Editing a nanobody against a bacterial GAF domain

The target was a GAF domain-containing protein from Gammaproteobacteria: MDTQQITEKLAALKKKQGQILEAWQKTGNKSLIQFIIEIMPKAMKAERCSIYIVDPTRSDAWIQSGTGLTEKQVTIPLETSSIVGQVIKTGTYKVEEDLEDKVGAHVAAAAKTGFVVRNVLCVPVHSTKEAKVIGAIQMLNKFGGGYTEDDRKMLERLAGVLQTSIEQMYQRQELLNISNEMELMILNLERQLIKANLQKS

The starting binder was a nanobody of 115 residues: EVQLVESGGGLVQTGDSLRLSCAASGSSRPFDIMAWFRQAPGKQRELVARVVHDGSTQYADFAKVRFTISRDTAKQTVYLQMSSLRPEDTAVYYCAVLLDYTDYWGQGTQVTVSS

Modelled complex:
Amino acid sequence: MDTQQITEKLAALKKKQGQILEAWQKTGNKSLIQFIIEIMPKAMKAERCSIYIVDPTRSDAWIQSGTGLTEKQVTIPLETSSIVGQVIKTGTYKVEEDLEDKVGAHVAAAAKTGFVVRNVLCVPVHSTKEAKVIGAIQMLNKFGGGYTEDDRKMLERLAGVLQTSIEQMYQRQELLNISNEMELMILNLERQLIKANLQKS
Amino acid sequence: EVQLVESGGGLVQTGDSLRLSCAASGSSRPFDIMAWFRQAPGKQRELVARVVHDGSTQYADFAKVRFTISRDTAKQTVYLQMSSLRPEDTAVYYCAVLLDYTDYWGQGTQVTVSS
């Protein structure tokens, strides 16, 4: 590829990358996620709420966000040792009460996080376009326990509202992936252009 | 391997009823979810109804009154009973199932509702 062809390809790639990054900046739904994580535990008299998102490009799920979590995503395999994993696998909500009376995965999780789970309500987030489960909402440690049908219906309603936000997050991540691939192509073409110009001199 | 065979589609008139069937094979255990989706020409595919292995159901708003989803776990078959059909129900109806985090899809059956 000659110097003119490289320069034209660079200009086209940079223009397209700029358009992709602009689209990425216009997407997002941070206020809904913040509302669910910080407001809903208070309204339901629980300690924490966590949102889990399935990564469609890897056979993994990750914690997108949770009460008291502000910076890092935690990746959880799609294996089914956890309540959240079972909900994502089956699409069936789960309620566990009196977890302090049971031995198992919740004890191991408490050792890793320093947070003791006493009771859980976990509901699936279903895809609007596929038969897949795309995430879960988990409410933790309701004061006094006893998650009611009203608690479950409320969390299921929030899961329905969250469907679109999760699908938008997949789109945002794909835009970033495309931009990163373009960045690598741009860097390689810039390297080629430098070599071509040095060889002329 | 998971295979899905839809049947029961066809041409009907406004106000008619149809029952769609989907026989699923390739799993020794019950599917986690069985569902019906539809896609009209020029539109995106949309959920009609789903049934989870515990028997709970979810319907799209347009389907809540007129359609009923059910499953026969012994036959691994999901049904969609459609009543009071309207021209806007014209679409290809797809059966879908969930097993081990993966969804599987049938080839679809055409439902056409004439006025």

Both chains are numbered sequentially, with no antibody numbering scheme. The site combined the target's helical residues G85 and I88 to T90 with loops carrying L78, G91, T92 and H126 to V133. The binder's CDR1 and CDR2 lay near target T90 and T92, CDR3 reached from L78 to K132, and the framework met K129 to A131. All structures and effects on binding were computed, and none was measured.

The first mutant was I33L/Y101L. Binder I33 in CDR1 only grazed the target around T90 and H126. Y101 in CDR3 packed against target L78, T80, I88 and K89 and hydrogen-bonded to the backbone of L78 and G85. The pair was strongly disfavored by the calculation, which found no reliable pose. Losing so well connected a ring was a plausible cause, though I33L may have contributed.

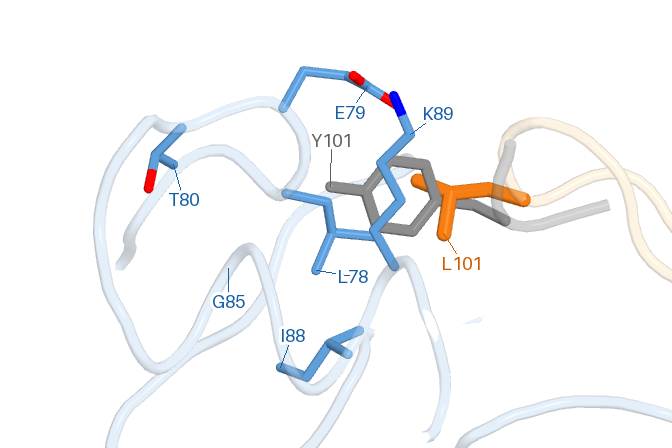
Y101L near target L78, I88 and K89, with the old side chain gray, the new one orange and target residues blue. Dashes in these pictures mark polar contacts in a single prediction; some don't hold up in repeat predictions, and the text doesn't count them.

I33A/Y101L shortened the lightly touching I33 to alanine and again put leucine in place of the tyrosine against target I88. Predicted binding was greatly reduced, with no dependable placement. Suspicion fell on the shared Y101L, although neither mutant isolated it.

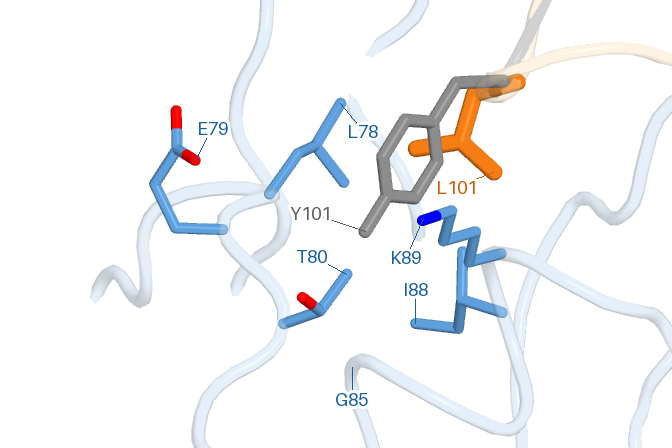
Y101L, overlaid on the starting pose, near target L78, G85, I88 and K89.

D32Y/L98H changed a CDR1 aspartate resting on target T90 and a CDR3 leucine resting on target K132. This mutant ranked far worse, and its position was uncertain. Tyrosine may have been too bulky, or histidine a poor partner for the lysine's hydrocarbon stem.

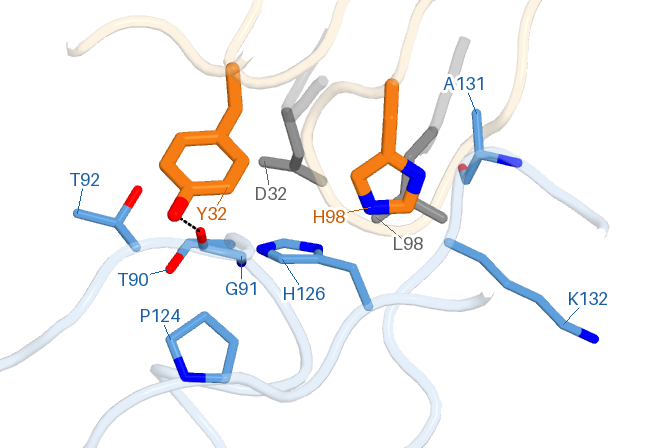
D32Y and L98H with target T90, H126, A131 and K132.

In CDR2, R50H/D54Y replaced an arginine that lay against target H126 and hydrogen-bonded to the S127 backbone, along with an aspartate touching target T92. By the model, it was much less likely to bind. No clear pose emerged, but the shorter histidine probably could not reach the arginine's backbone partner.

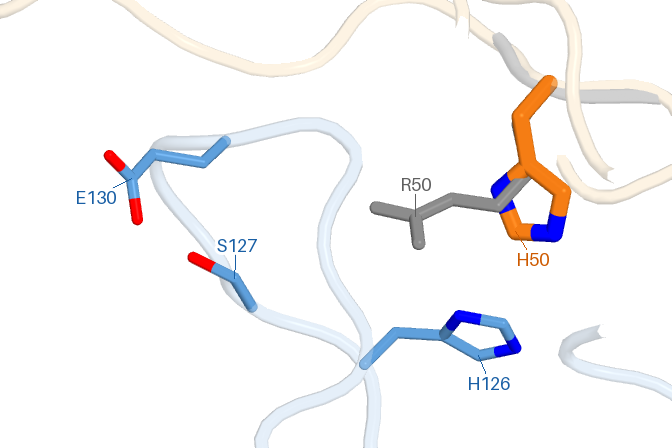
R50H, overlaid on the starting pose, beside target H126 and S127.

D32E/V52Y lengthened the acid on target T90 and enlarged a CDR2 valine that sat on target T92. It was a far poorer predicted binder and could not be placed with confidence. Crowding along this stretch was one possible explanation.

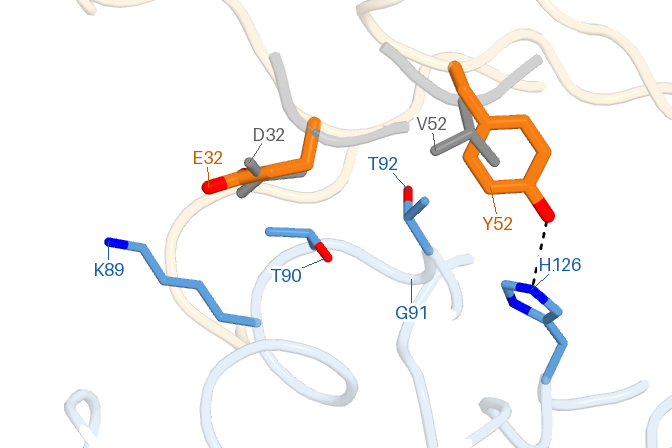
D32E and V52Y facing target K89 to T92.

L98F/D103S altered two CDR3 residues that leaned on target K132. D103 also packed on target A131 and hydrogen-bonded to its backbone, while lying near the like charge of E130. The calculation heavily disfavored the pair and left the pose unresolved. Any relief from removing the charge may have been outweighed by serine's short reach or phenylalanine's bulk.

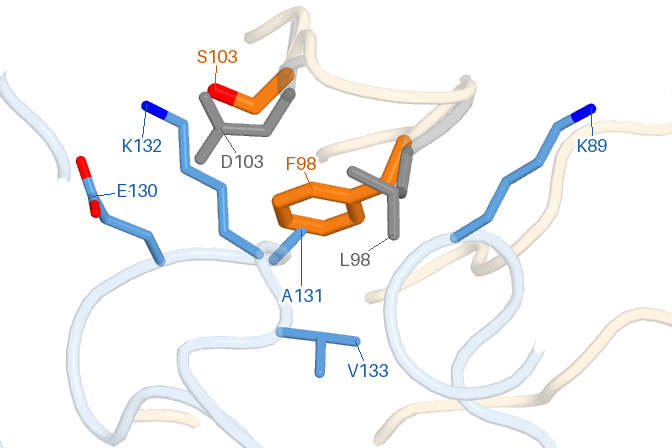
L98F and D103S, overlaid on the starting pose, near target E130, A131 and K132.

I33W/D103R put a large ring at the peripheral I33 and reversed the charge beside target E130. Predicted binding fell sharply, with no trustworthy complex. Arginine might have suited E130, but the target's K129 and K132 were also nearby, and tryptophan may not have fitted.

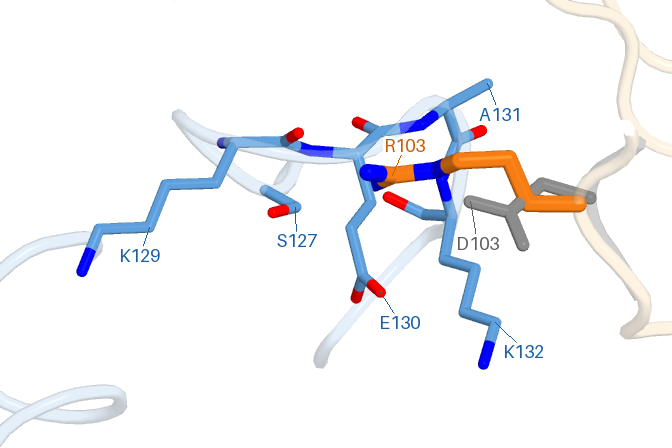
D103R, overlaid on the starting pose, near target K129, E130 and K132.

R50T/Y101R exchanged the arginine bonded to target S127 and the tyrosine lying across L78, I88 and K89. It ranked far below the starting design, without a settled pose. Threonine presumably fell short of S127, while the new arginine would have brought positive charge toward K89.

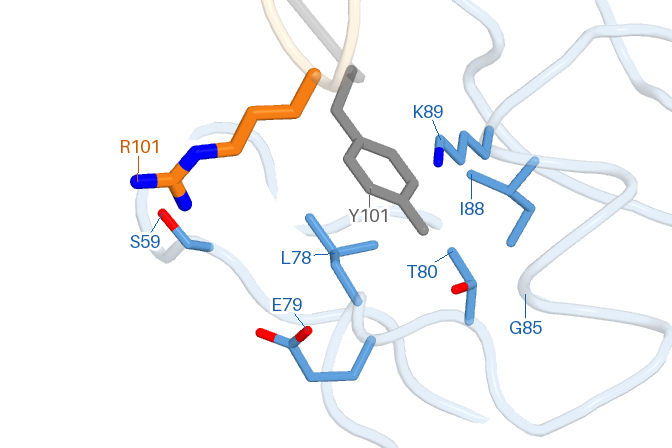
Y101R, overlaid on the starting pose, near target L78, I88 and K89.

D32N/Y101F neutralized the aspartate on target T90 and removed the hydroxyl from the tyrosine bonded to the L78 and G85 backbone. Predicted binding improved, and this mutant became the current lead. N32 still touched T90, and F101 kept the packing on L78, I88 and K89 while losing the hydrogen bonds and the T80 contact. Binder D100 gained packing on K89, and V52 lost its contact with T92. The ring apparently mattered more than its hydroxyl, though the gain could have come from either edit.

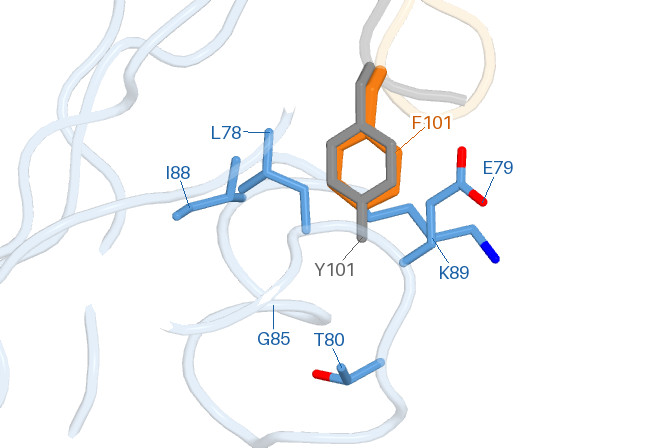
Y101F among target L78, G85, I88 and K89.

On that background, A96M/D100E enlarged a CDR3 alanine that just brushed target A131 and extended the aspartate salt-bridged to target K89. The mutant was much less likely to bind than the current lead, by the model, and had no convincing pose. The charge was preserved, so the trouble may have been salt-bridge geometry or the bulk of methionine.

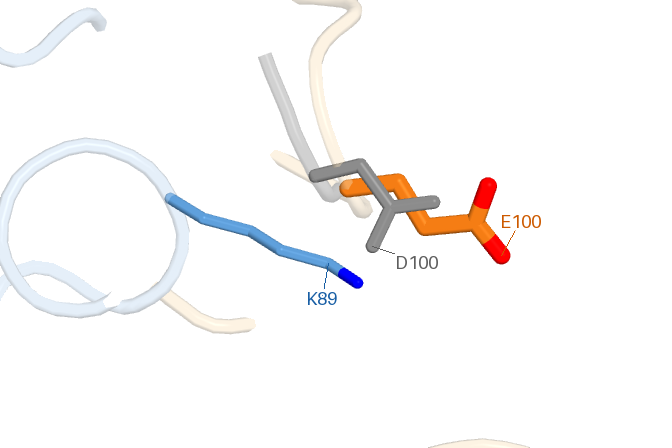
D100E, overlaid on the current lead's pose, beside target K89.

F101W/D103G enlarged the ring against target L78, I88 and K89 and removed the side chain lying on A131 and K132. It was strongly disfavored by the calculation, and its placement was unreliable. Tryptophan may have overfilled the patch, or glycine may have loosened CDR3.

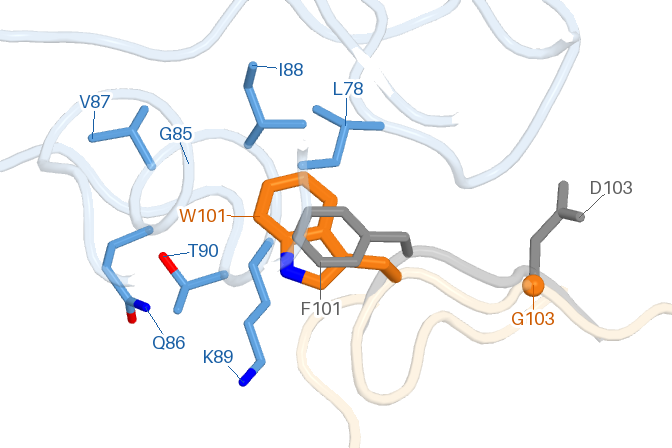
F101W and D103G, overlaid on the current lead's pose, with target L78, I88 and K89.

D54V/A96V put valine at two positions of marginal contact, one now only skimming target T92 and the other near A131. The result was a much poorer predicted binder with no firm pose. Such faint contacts did not explain so large a loss.

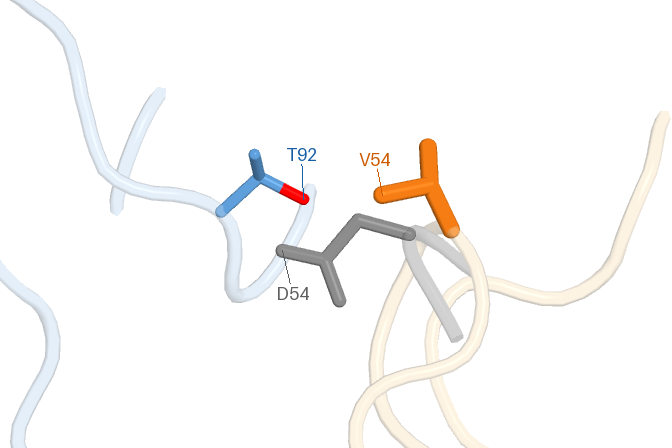
D54V, overlaid on the current lead's pose, beside target T92.

L98V/D103Q shortened the leucine on target K132 and replaced the aspartate near target E130 with a longer, neutral amide. It ranked better and took over as the current lead, retaining D32N/Y101F. V98 packed on both A131 and K132, and Q103 hydrogen-bonded to the backbone of both, with the repulsion from E130 gone. Elsewhere, binder N32 shifted from T90 to K89, I33 settled on T90, and V52 met G91. D100 lost its packing on K89 but kept the salt bridge, and framework W105 lost its packing on E130. Glutamine probably offered backbone bonding without an unwelcome charge, but its share could not be separated from valine's.

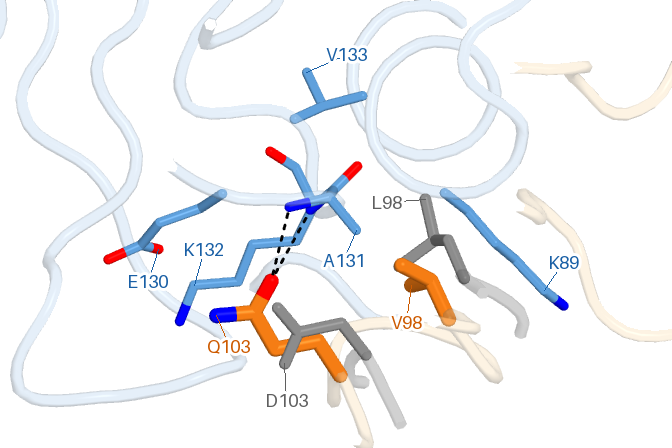
L98V and D103Q against target E130, A131 and K132.

V52S/D54Q changed the valine now on target G91 and the aspartate that again packed on T92, where it also made a backbone hydrogen bond. Predicted binding was reduced relative to the current lead. S52 only grazed T90 and T92, and Q54 kept the packing but not the bond. Binder I33 and H53 both lost their packing on T90, and H53 also lost its backbone hydrogen bond there. The edits seemed to have loosened the fit of CDR2 and neighboring CDR1.

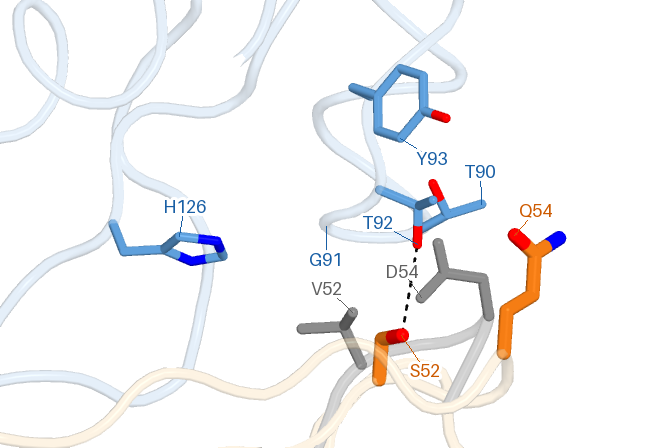
V52S and D54Q along target T90, G91 and T92.

V52T/A96L made the valine on target G91 more polar at similar size and enlarged the alanine near A131. It ranked far worse, with no credible pose. Every larger residue tried at 96 had now accompanied a steep predicted loss, suggesting limited room, although each came with a second edit.

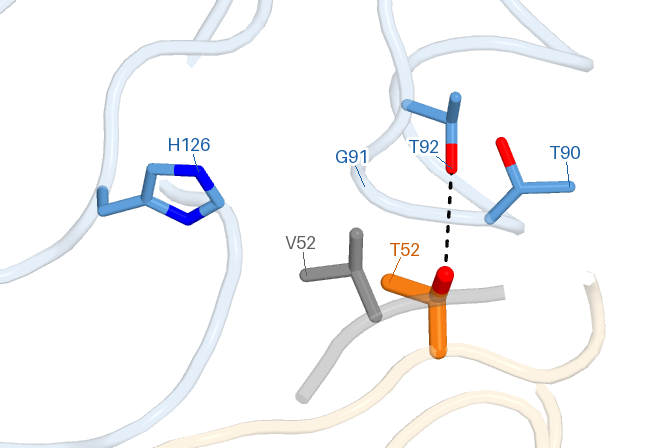
V52T beside target T90, G91 and T92.

The best design overall was therefore D32N/L98V/Y101F/D103Q. It was a far better predicted binder than the start, with a moderately confident interface: EVQLVESGGGLVQTGDSLRLSCAASGSSRPFNIMAWFRQAPGKQRELVARVVHDGSTQYADFAKVRFTISRDTAKQTVYLQMSSLRPEDTAVYYCAVVLDFTQYWGQGTQVTVSS

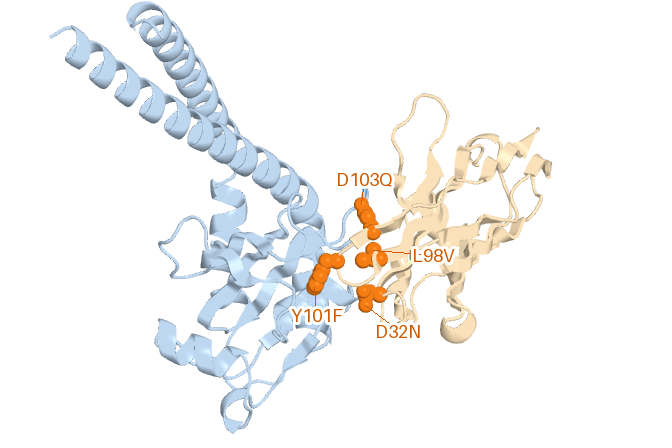
The final complex, with the target pale blue, the binder pale orange and the side chains that differ from the start as orange spheres.

For this target, the predictions favored a CDR3 that held two patches. Toward target L78, I88 and K89, they favored a phenyl ring at binder position 101 and aspartate at 100 for the salt bridge. Toward target A131 and K132, they favored compact, nonpolar valine at 98 with neutral, hydrogen-bonding glutamine at 103. In support, binder N32, I33, V52, H53 and D54 lined target K89 to T92, R50 reached H126 and S127, and framework F37 and L47 covered T128 to A131.

The predictions argued against shortening R50, enlarging A96, putting polar or bulky residues at 52, or placing rings at 32 or 98. They also disfavored mutants with leucine, arginine or tryptophan at 101, and with serine, glycine or arginine at 103. Because edits always came in pairs, these preferences remain inferences about individual positions.